# Designing a small binder for an archaeal MobA-like protein

How do you grip a surface where greasy rings sit among charged side chains? A binder has to cover the rings while giving nearby polar groups partners to replace the water they lose. That is the problem posed by this site on an archaeal MobA-like NTP transferase domain-containing protein.

Target sequence: MTTVLLLAGGESSRMGTDKAQMHGGVQRLQKVAKSCGIKDIIVLCGEQERRSMFQGKVWSDPPFCNNLSEVIQWAFKEIDGPIQMICCDAFQLEVDGLQQLLLSKGAVPLDEQRIRQPLLANCPEGFELGESDGSVASLFSHLPSLDMGSKANQMKNFNLPSDDSFQ

Starting binder, 82 residues: SMSDAEIDALASRHAAKYISWVEDMRRHDPEAGGAAVGNATEEERAAWLEDGLRRYLRGKVTERDFRQILRLVLQKLREHRQ

The predicted pose of the binder on its target:
């Protein structure tokens, strides 16, 4: 049974819009996952005080994690079975794109620009995270890329890269 | 080298953060059965704490001071569970 790990934390923003609340926010993505038949969704909310922004099962960042890569490593140790990653700024993700990912049996999707989107990785049963170099991308480097075809636009991440972890 | 008071203050601050996090997680996910999250054992969590604290303090303290900080953090966590 696949668990969706929904990344709704983020680096602190001094101004403006929390991406977890844009375009229907995390709630929309929870509905998309449920429409794909996912029963287990965990929202990683980031800082502890952000928990109240979200419904369902919510985990906050452990204090021993210093960056997103470490939070993912921790979360993967706490979850049994296949994991489907979703980032909260996947504003164009829809049911049919997510279904295609879920059927992939382990892959990192390519977006329209053929860039790997590791925060949308599908991780099969028995998957082990790759050796970390501090980036998120390193954790999934041994998964093959998946050409999403007509659904590639749904893999777009609307977050500007804050470091190399998104490549 | 850190003084005993500096070591205790740092250990207390880090232990308090961890305790707050564990209590928050347990309060909002009772399925975890009193554990912080998921399947981790107490020993596995101690290893995670050590690894995370080491990364946080890298280049900031001596190995001797790190060991004292870690020992006190773990002690404070054990006392809290009592």
């Amino acid at each position: 049974m696949t668990t969706v790990l929904l990344l709704a934390g983020g680096e602190s923003s001094r101004m403006g819009t929390d991406k977890a609340q844009m375009h229907g926010g995390v709630q929309r993505l929870q509905k998309v996952a449920k429409s794909c038949g996912i029963k287990d969704i965990i929202v990683l909310c980031g800082e502890q005080e952000r928990r109240s922004m979200f419904q369902g099962k919510v985990w906050s960042d452990p204090p021993f994690c210093n960056n997103l890569s470490e939070v993912i490593q921790w979360a993967f140790k706490e979850i049994d079975g296949p994991i489907q990653m979703i980032c909260c700024d996947a504003f164009q993700l829809e049911v049919d794109g997510l279904q295609q990912l879920l059927l992939s049996k382990g892959a990192v999707p390519l977006d329209e620009q053929r860039i790997r989107q590791p925060l949308l990785a599908n991780c099969p049963e028995g998957f082990e995270l790759g050796e970390s170099d501090g980036s998120v991308a390193s954790l999934f480097s041994h998964l093959p890329s998946l050409d999403m075809g007509s659904k590639a636009n749904q893999m777009k991440n609307f977050n500007l890269p804050s470091d190399d972890s998104f490549q | 080298s850190m003084s005993d008071a500096e070591i205790d203050a740092l250990a207390s601050r880090h232990a308090a953060k961890y305790i707050s996090w564990v209590e928050d997680m347990r309060r909002h996910d009772p399925e975890a059965g009193g554990a912080a999250v998921g399947n981790a054992t107490e020993e596995e969590r101690a290893a995670w704490l050590e690894d995370g604290l080491r990364r946080y303090l890298r280049g900031k303290v001596t190995e001797r001071d790190f060991r004292q900080i870690l020992r006190l953090v773990l002690q404070k966590l054990r006392e809290h569970r009592q």

The binder meets the target with its first two helices and the loop between them. Every structure and change in binding here is computed, not measured. Each round makes replacements in the best design so far and is compared with it.

## Round 1

Will the target be bound less tightly after Lys17 to Ile, Tyr18 to Arg, Trp21 to Thr and Ala40 to Gln?

Prediction: yes, far less tightly.

No reliable pose emerges. In the starting binder's first helix, Tyr18 rests on the target's Pro63 and Phe64. Trp21 lies against target residues Ser60 through Pro63 and Trp74, hydrogen bonding to Ser60 and Asp61. Threonine cannot fill that space, a likely problem, though four replacements share the blame.

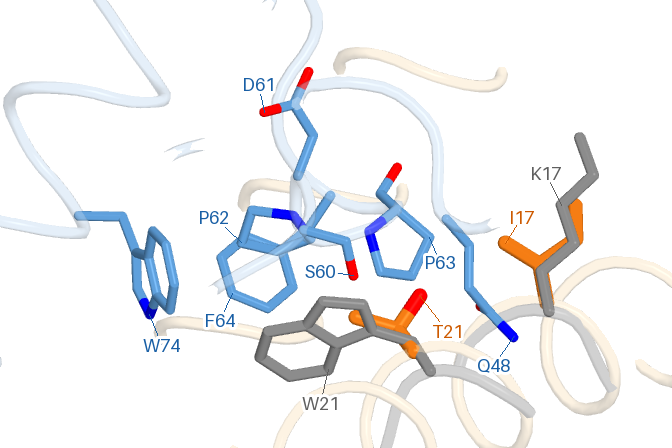
Trp21 to Thr and Lys17 to Ile, laid onto the earlier pose near target Ser60 through Phe64 and Trp74, with old side chains gray, new ones orange and target residues blue. Throughout, dashed lines are the polar contacts of just the one model drawn; the text counts only contacts that most of the models share.

## Round 2

Does the Gly52 to Arg variant outperform the best design so far?

Prediction: yes, it outperforms, and Arg52 is carried forward.

Glycine, in the second helix, only grazes the target. Arginine packs against the target's Phe64 and reaches its Glu70 with a salt bridge and a hydrogen bond to the backbone. The pose also shifts, so the benefit may extend beyond these contacts.

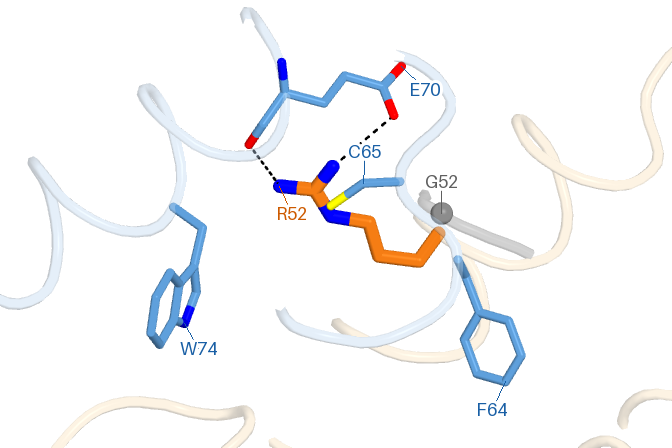
Gly52 to Arg beside target Phe64, Cys65, Glu70 and Trp74.

## Round 3

Up, down or flat: binding after Trp21 to Phe, Asp24 to Gln, Ala32 to Asn and Arg55 to His?

Prediction: sharply down.

The complex cannot be modelled with confidence. Phenylalanine lacks tryptophan's hydrogen-bonding ring NH, and glutamine lacks the charge that pairs Asp24, in the first helix, with the target's Arg51. Either could matter; Ala32 and Arg55 had only fringe contacts.

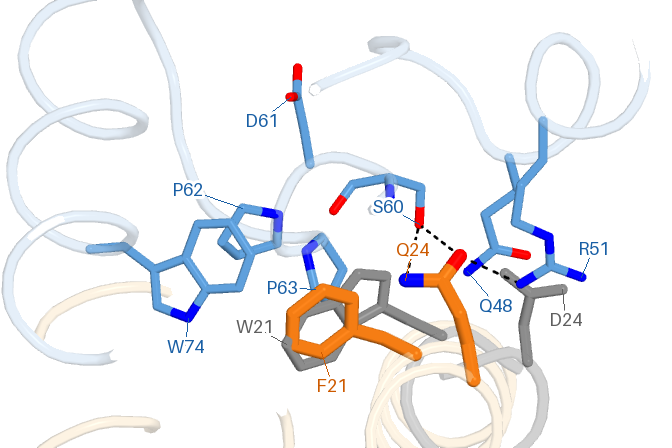
Trp21 to Phe and Asp24 to Gln near target Gln48, Arg51, Ser60 and Trp74.

## Round 4

Is Asp24 to Glu deleterious to modelled binding?

Prediction: yes, deleterious.

Glutamate gains a hydrogen bond to the target's Gln48 and packs on its Arg51, but the salt bridge disappears. The charge is unchanged, which suggests that side-chain length matters here.

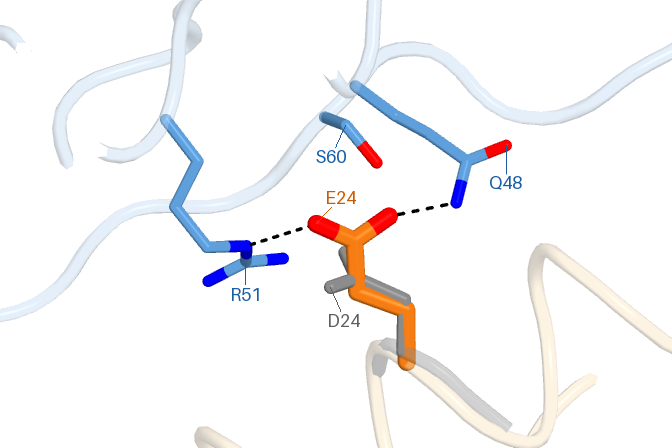
Asp24 to Glu beside target Gln48, Arg51 and Ser60.

## Round 5

Do Asp24 to Tyr, Asp29 to Trp, Ala36 to Met and Tyr56 to Phe give the target a stronger partner?

Prediction: no, a much weaker one.

The pose becomes uncertain. Bulky rings replace two acids that paired with the target's Arg51 and Lys57. Lost charge pairing and crowding are both plausible, but no replacement is isolated.

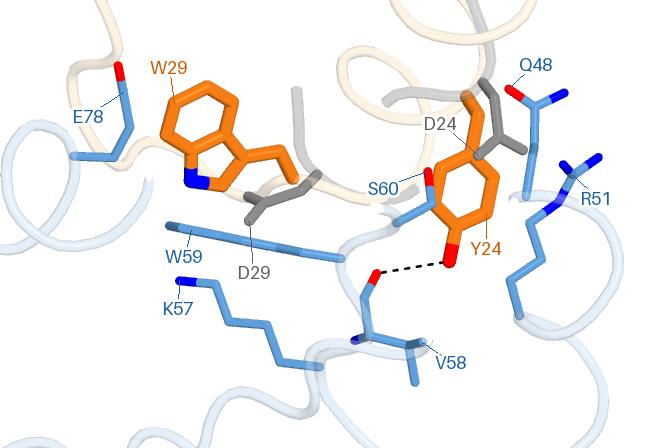
Asp29 to Trp and Asp24 to Tyr near target Gln48, Arg51, Lys57 and Trp59.

## Round 6

Would swapping in Asp24 to Glu and Gly34 to Lys improve the design?

Prediction: no, a setback.

This time Glu24 keeps the salt bridge to the target's Arg51 and hydrogen bonds to its Gln48 and Ser60. In the loop, Lys34 pairs with target Asp80, replacing glycine's backbone bond to target Glu78. These attractive contacts do not explain the decline, but both glutamate variants now trail aspartate.

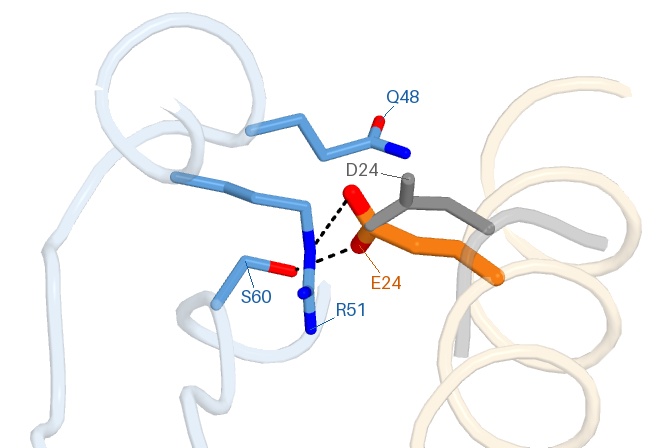
Asp24 to Glu with target Gln48, Arg51 and Ser60.

## Round 7

Will the target be bound less tightly after Arg52 to Thr?

Prediction: no, about equally tightly. Arg52 stays.

Threonine gives up the bonds to the target's Glu70 but still packs on its Phe64, while the binder's loop picks up contacts. Perhaps covering Phe64, which glycine hardly does, counts for more than the charge.

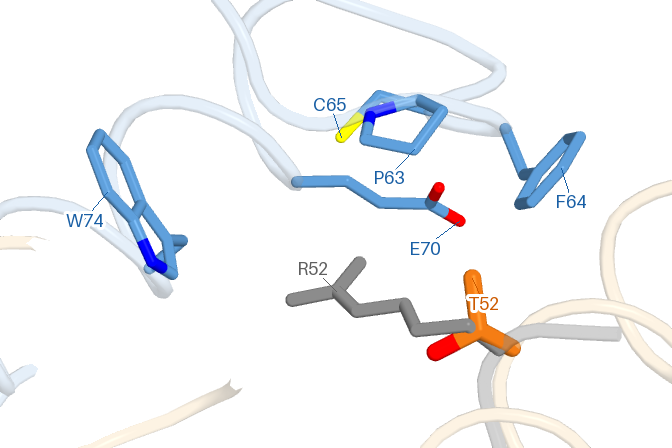
Arg52 to Thr near target Phe64 and Glu70.

## Round 8

Does the variant with Asp24 to Leu, Met25 to Lys, Ala36 to Tyr and Arg52 to Lys outperform the best design so far?

Prediction: no, it underperforms badly.

No dependable pose is found. Leucine cannot pair with the target's Arg51, and lysine puts a charge where Met25 nestles against the target's Trp59 and Trp74. Both look costly, though their effects cannot be separated from the rest.

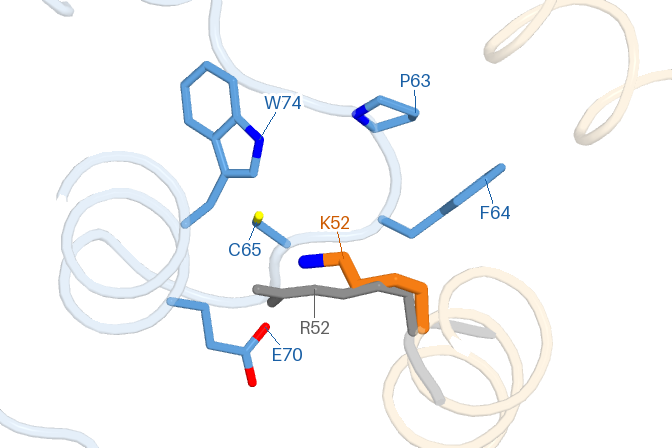
Arg52 to Lys, laid onto the earlier pose near target Phe64 and Glu70.

## Round 9

Up, down or flat: binding after Asp24 to Tyr and Arg52 to Ile?

Prediction: far down.

The model cannot place the binder confidently. The replacements remove the charges that paired with the target's Arg51 and Glu70. Since position 52 tolerates threonine, suspicion falls more on Tyr24, although isoleucine is untested alone.

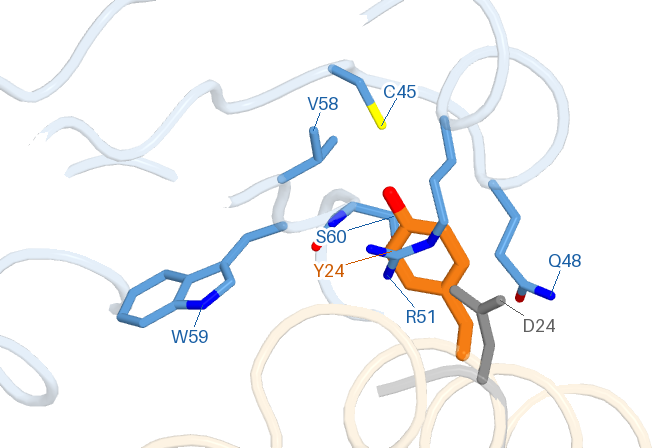
Asp24 to Tyr, laid onto the earlier pose near target Gln48, Arg51 and Trp59.

## Round 10

Are Ala35 to Pro and Arg55 to Tyr deleterious to modelled binding?

Prediction: yes, deleterious.

Tyr55 packs on the target's Asn66, which arginine only brushed, while Pro35 has no lasting contact. The loop gains bonds to target Glu78, and binder Ser20 loses its bond to target Gln48. This mixed exchange offers no clear cause.

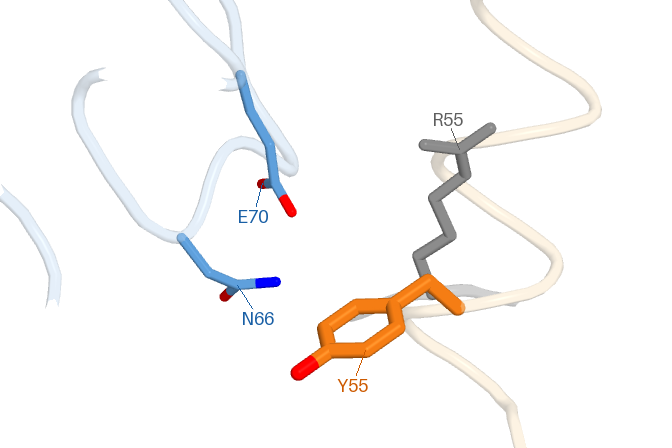
Arg55 to Tyr beside target Asn66 and Glu70.

## Round 11

Do Ala40 to Ser and Tyr56 to Asn give the target a stronger partner?

Prediction: yes, a stronger partner. Both are carried forward.

In the second helix, Asn56 trades tyrosine's packing on the target's Phe64 for hydrogen bonds to that residue's backbone and to target Asn66. In the loop, where Ala40 had drifted out of contact, Ser40 and neighbouring Asn39 bond to target Glu78. Either set of bonds could outweigh Asp29's lost links to target Lys57 and Trp59.

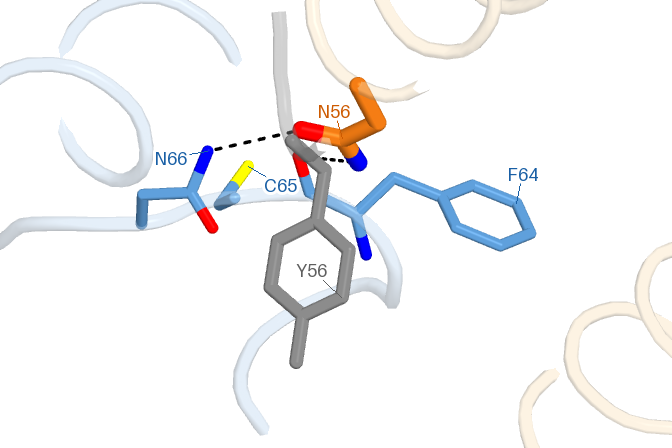
Tyr56 to Asn beside target Phe64, Cys65 and Asn66.

## Round 12

Would swapping in Ser20 to Ala, Pro30 to Val, Ser40 to Asn and Asn56 to Leu improve the design?

Prediction: no, a step back.

Leu56 packs on the target's Phe64, but its side chain cannot make asparagine's hydrogen bonds. Asn40 still bonds to target Glu78, though no longer through its backbone. Val30 loses proline's contact with target Lys57, and Ala20 has no steady partner. Several small losses may add up.

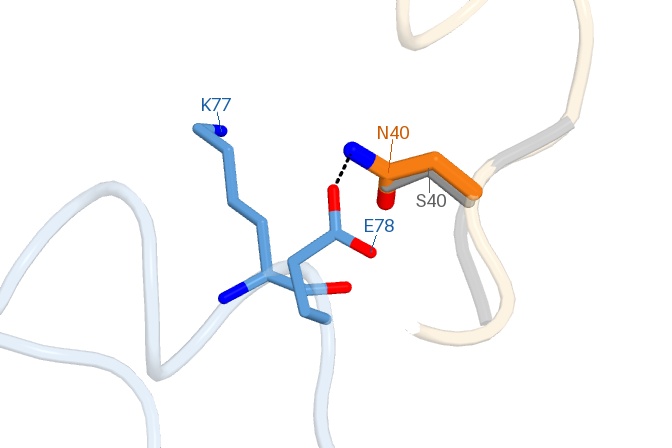
Ser40 to Asn beside target Lys77 and Glu78.

## Round 13

Will the target be bound less tightly after Ser20 to Asn, Trp21 to Tyr, Arg52 to Ile and Leu53 to Phe?

Prediction: yes, much less tightly.

No trustworthy pose results. Tyrosine probably cannot match Trp21's shape and hydrogen bonding, while Arg52 and Leu53 both packed on the target's Phe64. Every variant without Trp21 has fared badly, though always alongside other replacements.

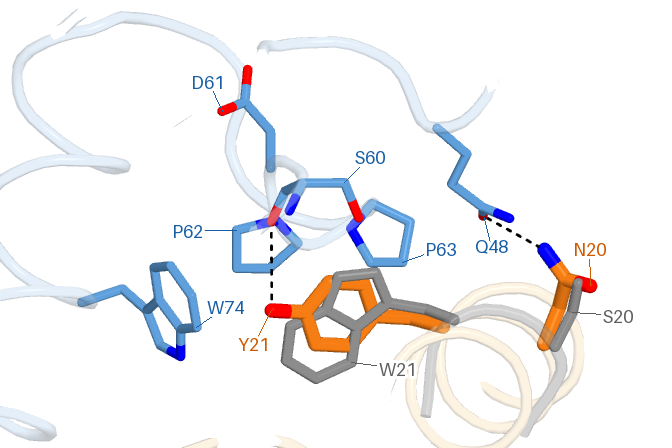
Trp21 to Tyr and Ser20 to Asn near target Gln48, Ser60 through Pro63 and Trp74.

## Round 14

Does the Asp29 to Asn variant outperform the best design so far?

Prediction: no, they perform alike. Asp29 stays.

This loop aspartate no longer has a steady partner, and asparagine merely skims the target's Arg51 and Lys57 through Trp59. Removing an unpaired charge apparently changes little.

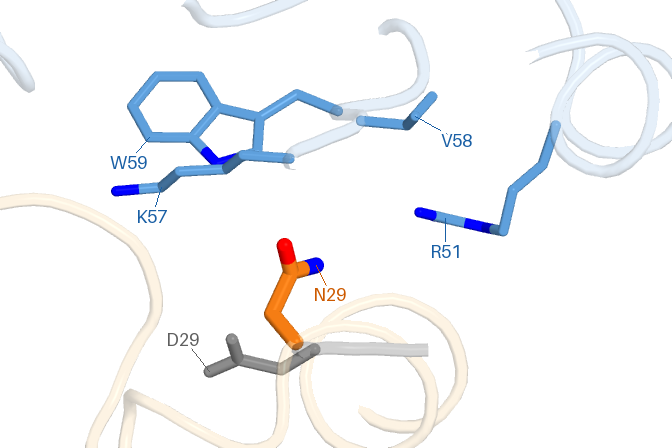
Asp29 to Asn near target Arg51, Lys57, Val58 and Trp59.

## Round 15

Up, down or flat: binding after Leu49 to Thr and Leu53 to Trp?

Prediction: steeply down.

Both leucines, in the second helix, pack on the target's Phe64. Thr49 hardly reaches it, Trp53 makes no stable contact, and the binder's His14 and Lys17 lose the ring too. Binder Trp48 gains contact with it, but the pair seems to disrupt a fitted hydrophobic pocket.

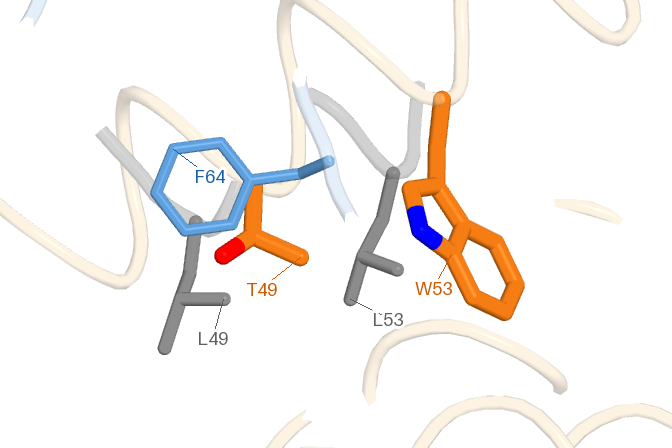
Leu49 to Thr and Leu53 to Trp around target Phe64.

## Round 16

Are Ser20 to Asp and Leu70 to Ile deleterious to modelled binding?

Prediction: no, they are advantageous, and both are kept.

In the first helix, Asp20 hydrogen bonds to the target's Gln48, which serine only grazed. Binder position 70, in the third helix, has no steady target contact either way. The new bond is the visible explanation, but an indirect effect of isoleucine remains possible.

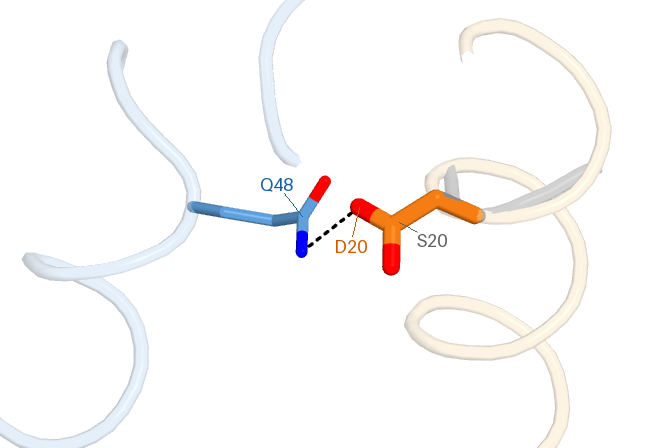
Ser20 to Asp beside target Gln48.

## Round 17

Do Asp29 to Asn, Ala32 to Pro, Ala36 to Pro and Ser40 to Ala give the target a stronger partner?

Prediction: yes, a stronger one. All four are kept.

Asn29 bonds to the backbone of the target's Val58. Ala40 gives up serine's side-chain bond to target Glu78 but retains the backbone one. Elsewhere, Met25 gains packing on target Trp74 and Asp20 loses its bond to target Gln48. Neither proline has a steady target contact, so they may help by stiffening the loop. Asn29 alone was neutral earlier, and no single replacement can claim the gain.

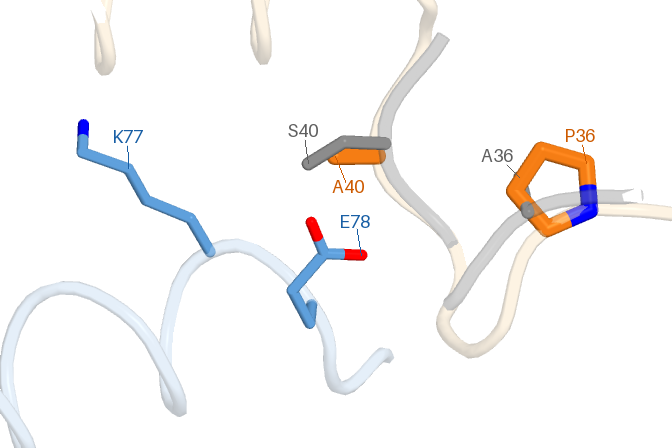
Ser40 to Ala and Ala36 to Pro near target Lys77 and Glu78.

## What this target wants

The round 17 design is the best overall, with a confidently modelled interface and far better predicted binding than the start. It carries Asp20, Asn29, Pro32, Pro36, Arg52, Asn56 and Ile70, with position 40 back at alanine.

Final binder: SMSDAEIDALASRHAAKYIDWVEDMRRHNPEPGGAPVGNATEEERAAWLEDRLRRNLRGKVTERDFRQIIRLVLQKLREHRQ

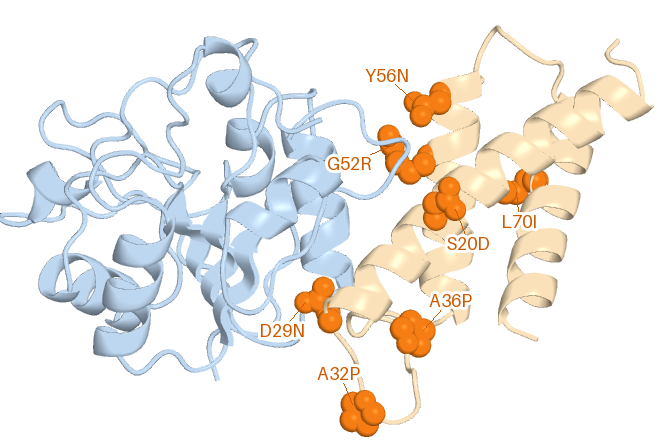
The final complex, with the target pale blue, the binder pale orange and side chains that differ from the start as orange spheres.

The predictions favor a fitted hydrophobic center. Binder Trp21 packs and hydrogen bonds along the target's Ser60 to Pro63 loop, and Met25 and Trp48 help cover target Trp74. The binder's Tyr18, Leu49 and Leu53 surround target Phe64, joined by a side chain at 52, where arginine and threonine do similarly well.

Around that center, they favor short polar side chains: binder Asp24 against target Arg51, and Asn56 bonding to target Asn66 and the Phe64 backbone. The binder's loop, perhaps steadied by prolines, holds target Glu78 through the backbone at 39 and 40.

They argue against replacing Trp21, lengthening or neutralizing Asp24, putting a charge at 25 or resizing the leucine pair, although most of that evidence comes from combined replacements. An extra salt bridge alone is no promise of better predicted binding.